Redesigning an antibody against acyl carrier protein

The target is acyl carrier protein from Pseudomonadota: MSDTPIRDTVLRALGEAVPDADVGHLDPDRRLRDQLDYFDSIDFLNFVEGLHKAFNLDIPERDYPQLATLAGCIDYLQTRLAAR

The starting antibody Fv, with VH and VL each numbered sequentially: VH: EVQLQESGPSLVKPSQTLSLTCSVTGDPDTSDAWSWIRKFPGNKLEYMGYIIDDDFTYYHPSLKSRISITRDTSKNQHYLQLSSVTTEDTATYYCANGRETYWGEGTLVTVSA VL: DIVLTQSPATLSVTPGDSVSLSCRASQSIGTALHWYQQKSHESPRLLIKYATVSNSGIPSRFSGSGSGTDFTLSINSVETEDFGMYFCQQTYEFPITFGGGTKLEIK

Structure prediction before any mutation:
């Protein structure tokens, strides 16, 4: 399967955590908080909970650094979903 | 208008568990996220933890071994438990919504023998 | 942990004066800095979010500025109801931390 369903779900969760964010023009290799106005650690927690709900997947705090970029999120989720 | 109110004992003995309740009224469909903050003597504020929905939590690293934040959505309440308290846990305890735009009135808890 | 240092610790003023309260972060936090007011016997009240954005219902005499490490809360023409404690808070990274506060008091 392509990355598109995972990517679209990640972008939806991100848009829900930061309602005013322009998620359509993200550089996948830059840090999310460097590209989004007003994306703080609370917004990040809301984003992770959104991913938890969308994928029915526990994301432990030690893995949070892997979620710093859009590409990182997609890669992380692909790996976690394949392992189950 | 969202209103939050803390309740629980004002005096707790060392080594016991501090248990507080936050009751929420007037929720205008804001987030399902809630936090606990405490203010020590001398005006030092500490962000203790955060809960989203029923079971997604974040705790301050220094409190992880002793803290539990839980929620009962049927009662519009969320709860703080802090185990093994010492006199250093004496503080005013506040509950707040997830972005801290609404705070409870606070409740002073004294830990004393 | 990111340390927020507020200065001065106490600021004594006469109603009508204009004042500035400082918050300095131990590392860059972008604009993830928020200001709260706490009057005697009241709960904290969010004044300014993300360094410069006024919260709903906050009087226009309150404004915020700064980014990175140096932040300022300005109160233009202090009113008697403004006396109390002012705290800054960063949400850039965990743990979320607060400054030590500035007490605004009547001269």
């Amino acid at each position: 399967m392509s990355d598109t369903p995972i990517r679209d779900t990640v972008l939806r969760a991100l848009g829900e955590a930061v309602p005013d964010a322009d998620v359509g023009h993200l550089d996948p290799d830059r840090r999310l908080r460097d590209q989004l106005d007003y994306f703080d650690s609370i917004d990040f927690l809301n984003f992770v909970e959104g991913l938890h709900k969308a994928f029915n997947l526990d994301i432990p705090e030690r893995d949070y650094p892997q979620l710093a970029t859009l590409a990182g999120c997609i890669d992380y989720l692909q790996t976690r979903l394949a392992a189950r | 208008e969202v209103q939050l109110q803390e309740s629980g004992p004002s005096l707790v003995k060392p080594s016991q568990t501090l248990s507080l309740t936050c009751s929420v009224t007037g929720d205008p469909d804001t987030s399902d996220a809630w936090s606990w903050i405490r203010k020590f003597p001398g005006n030092k504020l500490e962000y203790m933890g955060y809960i989203i929905d029923d079971d997604f939590t974040y705790y301050h690293p220094s409190l992880k071994s002793r803290i539990s934040i839980t929620r009962d959505t049927s009662k519009n309440q969320h709860y703080l438990q802090l185990s093994s308290v010492t006199t250093e846990d004496t503080a005013t305890y506040y509950c707040a919504n997830g972005r801290e735009t609404y705070w409870g009135e606070g409740t002073l808890v004294t830990v004393s023998a | 942990d990111i340390v927020l240092t507020q200065s001065p610790a106490t600021l004594s003023v006469t109603p009508g004066d204009s004042v500035s309260l400082s918050c300095r972060a131990s590392q860059s936090i972008g604009t993830a800095l928020h200001w709260y007011q706490q009057k005697s016997h009241e709960s904290p009240r969010l004044l300014i979010k993300y360094a410069t954005v006024s919260n709903s219902g906050i009087p226009s005499r309150f404004s915020g500025s700064g980014s990175g490490t140096d932040f300022t809360l300005s109160i233009n023409s202090v009113e008697t109801e403004d006396f109390g404690m002012y705290f800054c808070q960063q949400t850039y990274e965990f743990p979320i931390t607060f400054g030590g506060g500035t007490k605004l008091e009547i001269k």

All the structures and binding effects described here are computed, and none has been measured.

1. Q: What happens with VL Val53 to Leu and VL Phe94 to Leu? A: The variant outperforms the starting design in silico. In CDR-L2, valine only grazes the target's Tyr38, while the longer leucine rests against it. In CDR-L3, leucine keeps phenylalanine's contacts with target Ser41 and Leu45. Better nonpolar cover for Tyr38 is a plausible cause, though either replacement could be responsible. Both carry forward in the current lead.

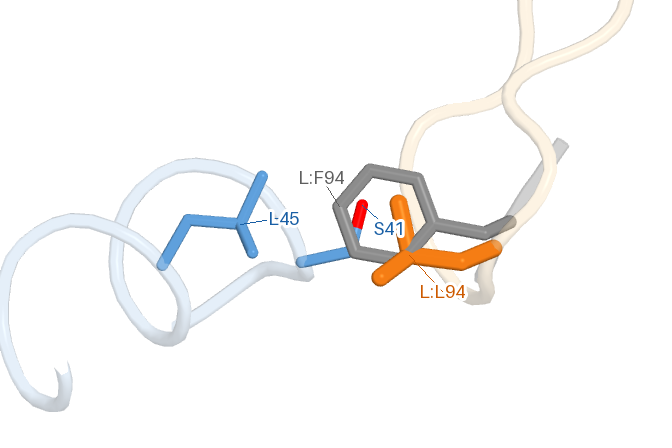
VL Phe94 to Leu beside target Ser41 and Leu45, with the old side chain gray, the new one orange and target residues blue. In every panel, a dashed line is a polar contact in that particular model; the description keeps to bonds found in a majority of the models.

2. Q: How does VH Tyr58 to Trp fare? A: Predicted binding is about the same. Tyrosine in this CDR-H2 position lies against target Leu45 and Glu61. Tryptophan stays on Leu45 and meets Glu61 through a hydrogen bond instead, apparently an even trade. The current lead keeps tyrosine.

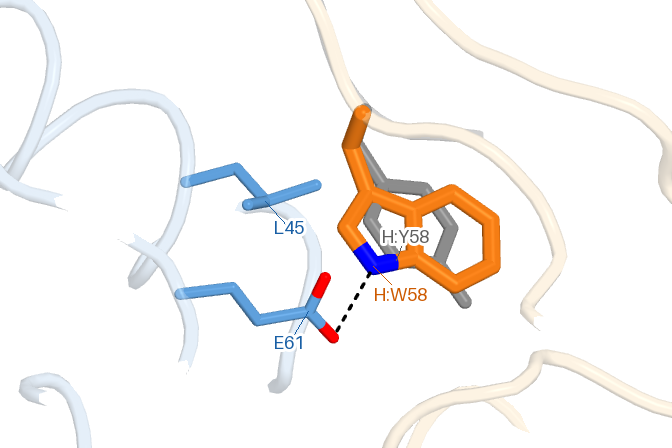
VH Tyr58 to Trp, with target Leu45 and Glu61.

3. Q: What about VH Asp53 to His together with VH Tyr58 to Gln? A: This pair underperforms in silico. The CDR-H2 aspartate forms a salt bridge with target Lys53 but sits near the like-charged Glu49. Histidine gives up the bridge to touch and hydrogen bond with Glu49. Glutamine still reaches target Leu45 but loses Glu61. The missing bridge or the missing aromatic ring may outweigh the relief from repulsion, and neither replacement is kept.

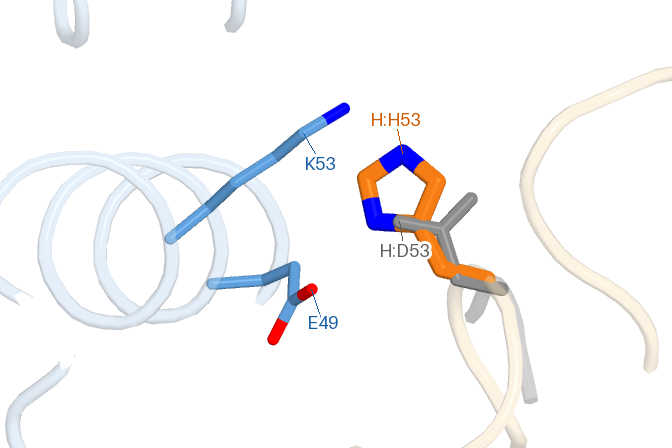
VH Asp53 to His, with target Glu49 and Lys53.

4. Q: What do VL Tyr50 to Trp and VL Leu94 to Thr do? A: The variant is predicted to bind far worse, and no reliable complex emerges. In the current lead, the CDR-L2 tyrosine lies against target Tyr38 and Asp40, hydrogen bonding to the backbone of the first and to the second. Tryptophan is bulkier and lacks that hydroxyl, while threonine offers target Ser41 and Leu45 less nonpolar surface than leucine. Without a dependable structure, these remain guesses. Both are dropped.

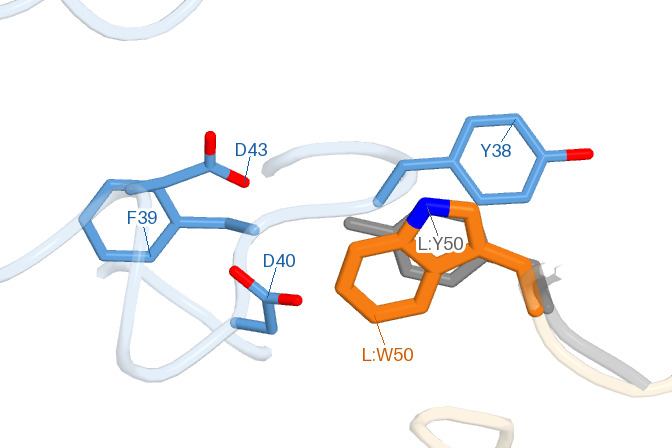
VL Tyr50 to Trp, laid onto the earlier design's pose, with target Tyr38, Phe39, Asp40 and Asp43.

5. Q: How does the design respond to VH Asp55 to Glu and VL Leu94 to Ile? A: It underperforms by a wide margin in silico. Either acid in CDR-H2 only brushes target His52. Isoleucine, which branches closer to the backbone than leucine, loses target Leu45 and hardly reaches Ser41. VH Tyr58 also leaves target Glu61. The contacts point toward a poorer fit at VL 94, without isolating it. The current lead stands.

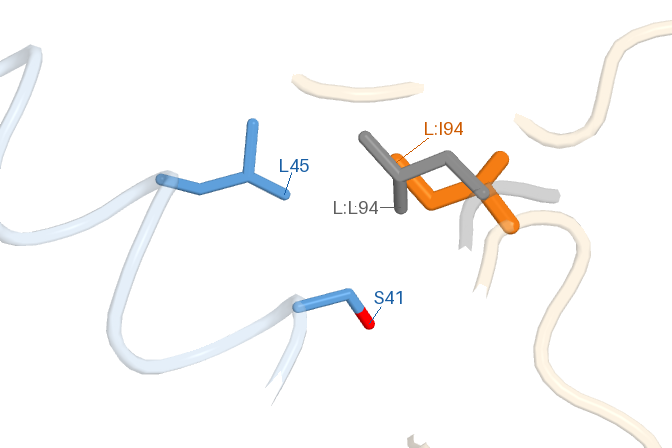
VL Leu94 to Ile, with target Ser41 and Leu45.

6. Q: And VH Tyr50 to Asn with VL Ile96 to His? A: Predicted binding is much worse, and the antibody finds no convincing placement. In the current lead, both original residues touch target Ile42, and the tyrosine also meets Leu45 and hydrogen bonds to Asn46. Putting two polar side chains against this greasy patch may be the problem. Neither carries forward.

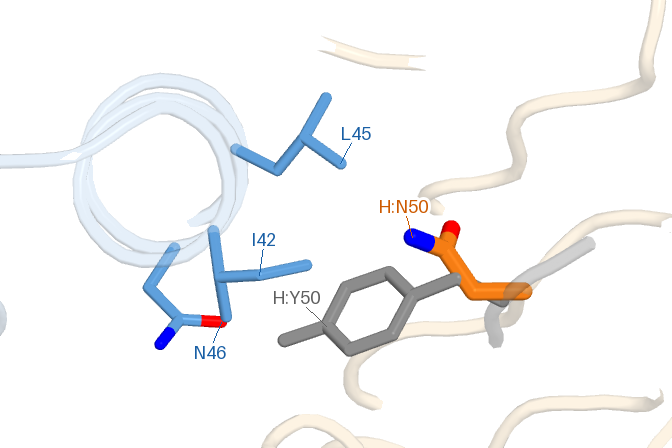
VH Tyr50 to Asn, laid onto the earlier design's pose, with target Ile42, Leu45 and Asn46.

7. Q: What comes of VH Arg99 to Lys and VL Ala32 to Leu? A: The variant is predicted to bind better. Lysine in CDR-H3 preserves arginine's salt bridges to target Asp40 and Asp43, along with its contact with Ile42. In CDR-L1, alanine scarcely reaches Asp40, whereas leucine fits against both Asp40 and target Tyr38. VL Tyr50 loses its Asp40 contacts and its hydrogen bond to the Tyr38 backbone, so the added packing may be worth more than those bonds, though lysine could also contribute. Both join the current lead.

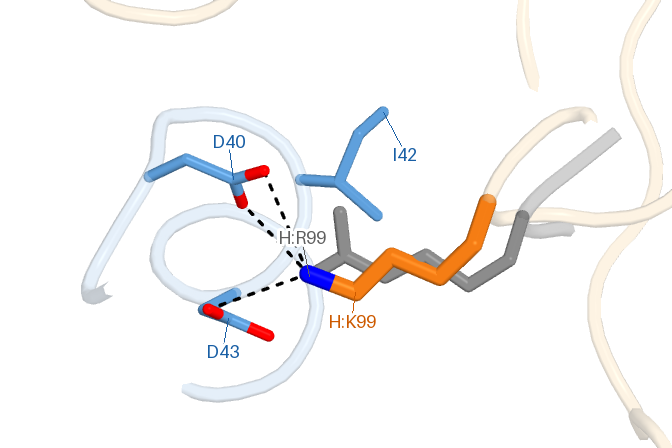
VH Arg99 to Lys, with target Asp40, Ile42 and Asp43.

8. Q: What does VH Asp54 to Ser do by itself? A: It outperforms the current lead in silico. The CDR-H2 aspartate has no lasting contact, but serine hydrogen bonds to target Glu49 and nestles against Glu49 and Lys53. Next door, VH Asp53 loses both its salt bridge to Lys53 and its unfavorable closeness to Glu49. A small, neutral hydrogen bond donor seems to suit this spot better than another acid. Serine is carried forward.

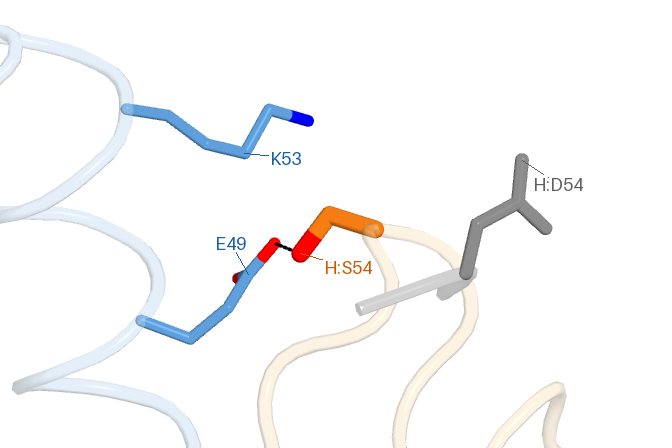
VH Asp54 to Ser, with target Glu49 and Lys53.

9. Q: What if VH Tyr50 to Arg is paired with VL Tyr50 to His? A: The prediction hardly moves. Arginine only skims target Ile42 and Leu45 and lacks tyrosine's hydrogen bond to Asn46. Histidine keeps the contact with target Tyr38, which is all that VL Tyr50 still provides. Nearby, VH Phe56 slips off target Leu45 and VH Asp53 approaches Glu49 again. The contacts do not explain why these losses cost so little. Both tyrosines stay.

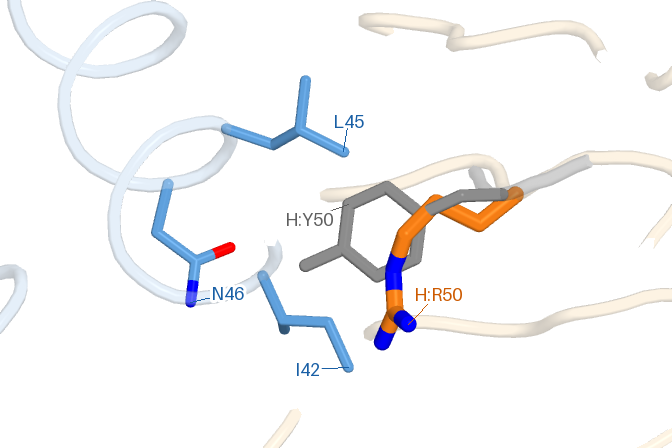
VH Tyr50 to Arg, with target Ile42, Leu45 and Asn46.

10. Q: How do VH Ser54 to Glu and VL Leu94 to Val fare? A: The variant is predicted to bind far worse. Glutamate loses serine's hold on target Glu49 and Lys53, plausibly repelled by Glu49, and VH Asp53 returns to its mix of attraction and repulsion there. Leucine in the current lead touches target Ser41, Leu45 and Tyr64, while the shorter valine only grazes Ser41, Leu45 and Glu61. Both sites lose contact, and both replacements are discarded.

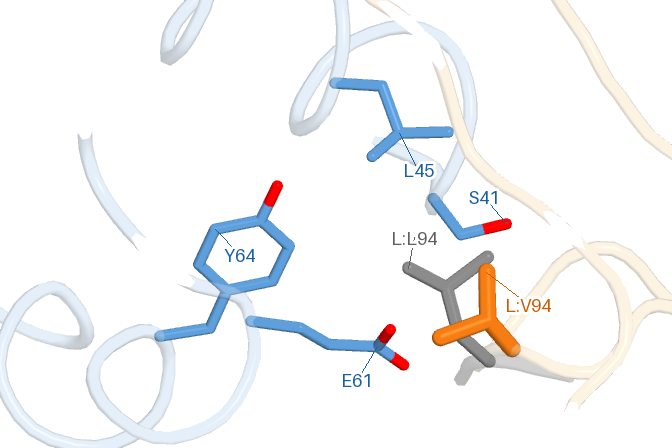
VL Leu94 to Val, with target Ser41, Leu45, Glu61 and Tyr64.

11. Q: What follows from VH Ser54 to Tyr plus VL His34 to Ala? A: The pair underperforms in silico. Tyrosine has a hydroxyl too, but perhaps holds it too far out: it makes no persistent contact, and VH Asp53 again sits near target Glu49. Alanine in CDR-L1 removes histidine's faint touch on target Asp40. Losing serine is the more visible change, though either could matter. The current lead is unchanged.

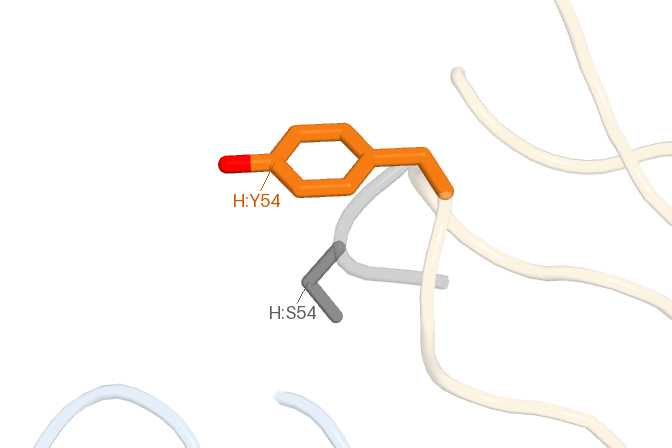
VH Ser54 to Tyr, with the old binder laid onto the new pose and no target residue near enough to draw.

12. Q: What about VH Ser54 to Gly and VL Tyr92 to Glu? A: Binding is predicted to be worse. Glycine, with no side chain, gives up target Glu49 and Lys53. In CDR-L3, glutamate retains the backbone hydrogen bond to target Arg33 and swaps the ring's packing for a salt bridge. That bridge either fails to offset the loss of serine or is itself a poor exchange. Neither replacement is kept.

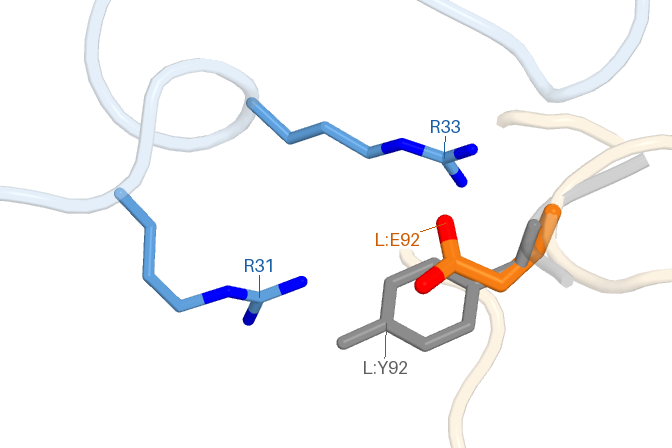
VL Tyr92 to Glu, with target Arg31 and Arg33.

13. Q: How does VL Ile96 to Leu compare? A: It performs on a par with the current lead in silico. Both side chains sit against target Ile42 from CDR-L3, suggesting that either aliphatic shape will serve. VL Tyr92 and VL Glu93 gain backbone hydrogen bonds to target Ser41, while VH Ser54 loses its packing against Glu49. Isoleucine stays.

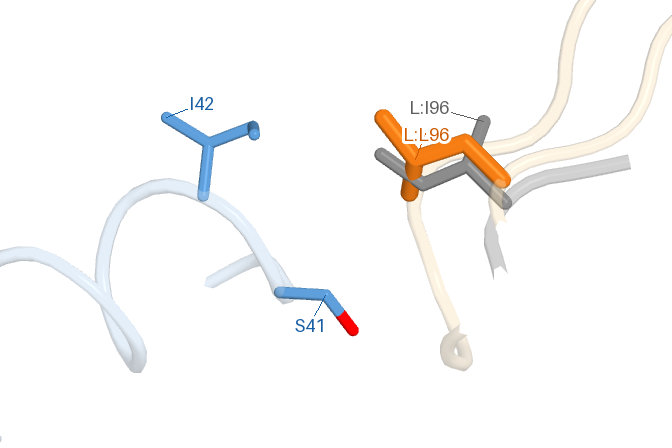
VL Ile96 to Leu, with target Ser41 and Ile42.

14. Q: What is the effect of VL Thr91 to Ser? A: Predicted binding is essentially unchanged. Like threonine, serine in this CDR-L3 position touches and hydrogen bonds to target Asp40, and its backbone hydrogen bonds to Ser41. The hydroxyl and backbone appear to do the work, with little help from threonine's methyl group. The current lead retains threonine.

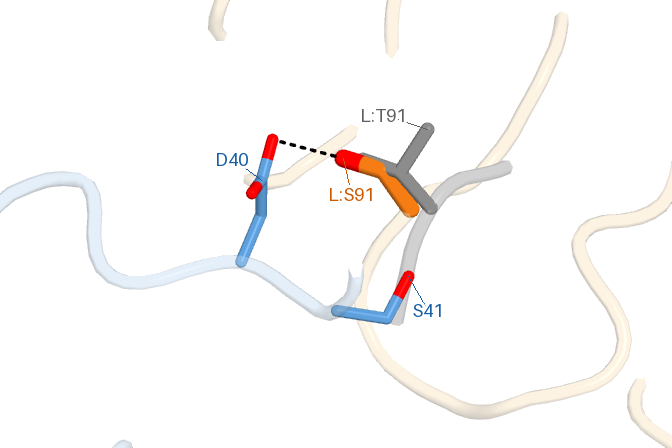
VL Thr91 to Ser, with target Asp40 and Ser41.

15. Q: What happens with VH Tyr50 to Leu and VL Leu94 to Val? A: The variant roughly matches the current lead in silico. Leucine at VH 50 keeps target Leu45 but loses Ile42 and Asn46, and valine makes only glancing contact with Ser41 and Leu45. VH Ser54 also disengages, while VH Asp53 returns to target Glu49 and Lys53. A new contact between VH Ile52 and target Leu45 may compensate, but hardly explains the whole result. Valine at VL 94 is evidently not always costly. Neither replacement is adopted.

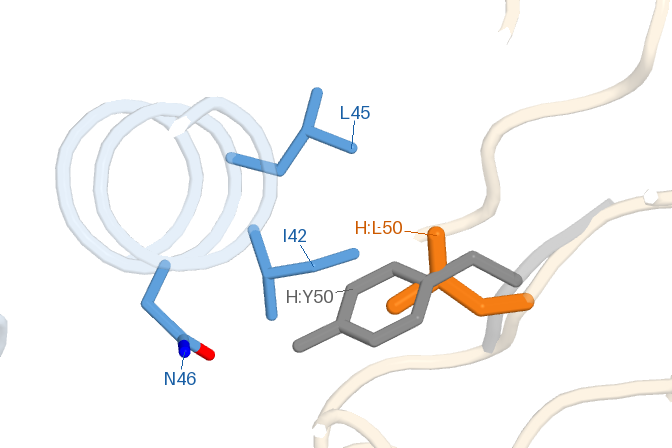
VH Tyr50 to Leu, with target Ile42, Leu45 and Asn46.

16. Q: How do VH Gly98 to Glu and VL Leu53 to Gly turn out? A: They underperform heavily in silico. Where the CDR-H3 glycine just brushes target Ile42, glutamate presses against it, bringing an acid to a nonpolar residue flanked by the target's Asp40 and Asp43. Glycine at VL 53 abandons target Tyr38. VH Ser54 and VH Tyr58 lose packing too, hinting at a wider disturbance. Both replacements are left behind.

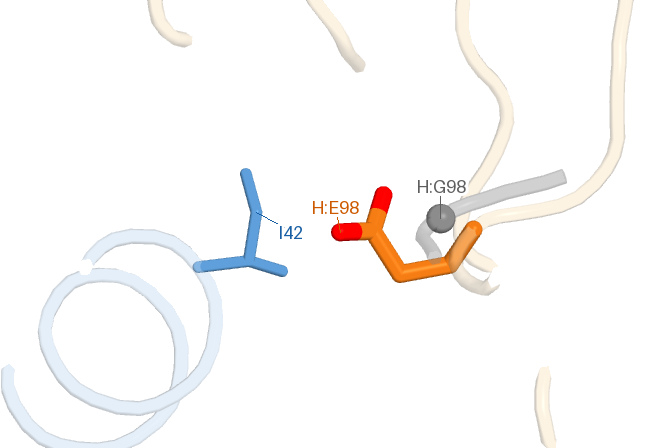
VH Gly98 to Glu, with target Ile42.

17. Q: What do VH Phe56 to Arg and VL Leu94 to Ile bring? A: This variant is predicted to bind much worse. The CDR-H2 phenylalanine covers target Leu45, Val48 and Glu49. Arginine trades that for salt bridges to Glu49 and Asp58 and a hydrogen bond and packing with His52, all on the target. Isoleucine again loses Leu45, along with Tyr64. VH Tyr50 also drops its bond to target Asn46, and VH Lys99 leaves Ile42. The new charge pairs seem unable to make up for the lost nonpolar contact, and the current lead stands.

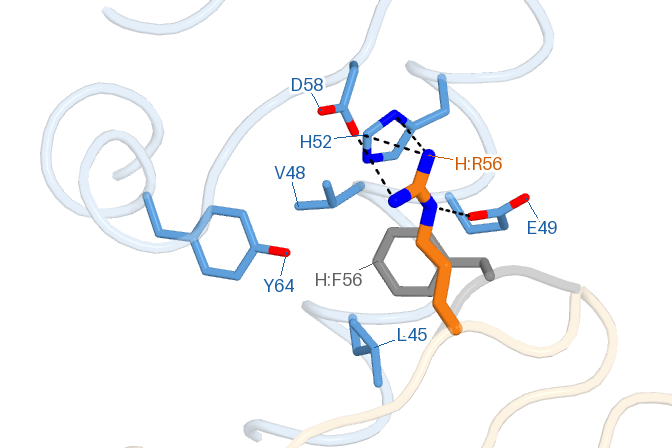
VH Phe56 to Arg, with target Leu45, Val48, Glu49, His52, Asp58 and Tyr64.

18. Q: What results from VL Leu32 to Ala with VL Tyr92 to Phe? A: The pair is predicted to bind worse. Alanine loses target Tyr38 and Asp40, although VL Tyr50 recovers its earlier contacts there. Phenylalanine still lies against target Arg33, but the backbone hydrogen bond disappears. This fits the idea that leucine helped in variant 7, without separating it from the change at VL 92. Neither is kept.

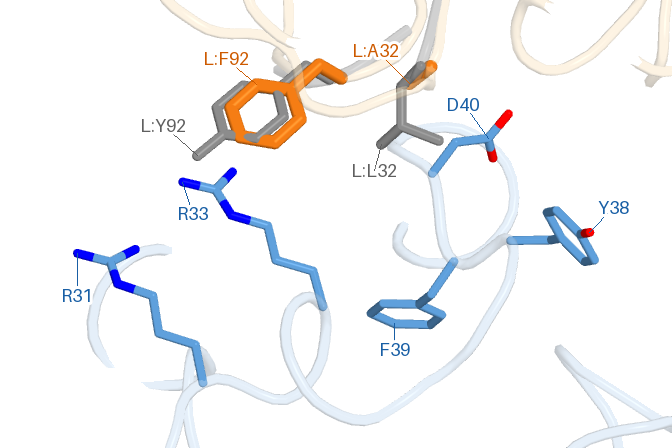
VL Tyr92 to Phe and VL Leu32 to Ala, with target Arg31, Arg33, Tyr38, Phe39 and Asp40.

The best design overall is variant 8, which is predicted to bind far better than the start and has a confidently modelled interface. It carries VH Asp54 to Ser, VH Arg99 to Lys, VL Ala32 to Leu, VL Val53 to Leu and VL Phe94 to Leu.

Its sequence is: VH: EVQLQESGPSLVKPSQTLSLTCSVTGDPDTSDAWSWIRKFPGNKLEYMGYIIDSDFTYYHPSLKSRISITRDTSKNQHYLQLSSVTTEDTATYYCANGKETYWGEGTLVTVSA VL: DIVLTQSPATLSVTPGDSVSLSCRASQSIGTLLHWYQQKSHESPRLLIKYATLSNSGIPSRFSGSGSGTDFTLSINSVETEDFGMYFCQQTYELPITFGGGTKLEIK

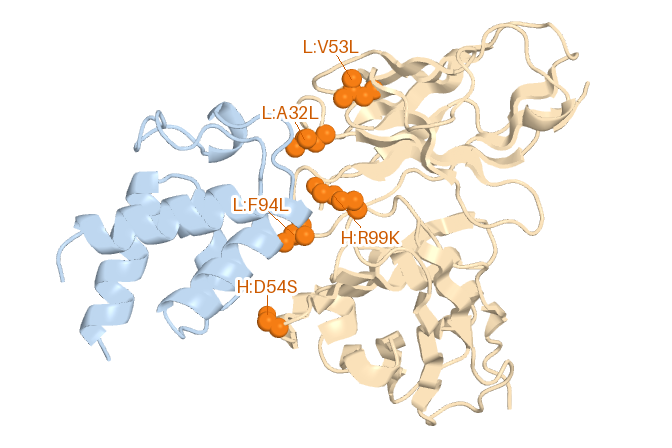
The whole final complex, with the target pale blue, the binder pale orange and the side chains that differ from the start as orange spheres.

What does this target want from a binder? The predictions favor nonpolar cover for its helical Ile42, Leu45 and Val48, supplied by rings at VH 50, 56 and 58, leucine at VL 94, and isoleucine or leucine at VL 96. Tryptophan also serves at VH 58, and VH Tyr50 can be replaced in some combinations. Around the target's Tyr38 loop, the favored design places leucines at VL 32 and 53.

On the polar side, the predictions favor a positive charge at VH 99 for target Asp40 and Asp43, a small hydroxyl at VL 91 for Asp40, and serine at VH 54 for Glu49. VL Tyr92 against target Arg33 and the framework VH Lys64, salt-bridged to target Glu61, complete the arrangement.

They argue against acids near target Glu49 or at VH 98, and against trading packing for salt bridges. Side chains that branch next to the backbone at VL 94 are also risky, with valine in variant 15 the one tolerated case. Most of these cautions come from paired replacements, so they are firmer for the combinations than for any single residue.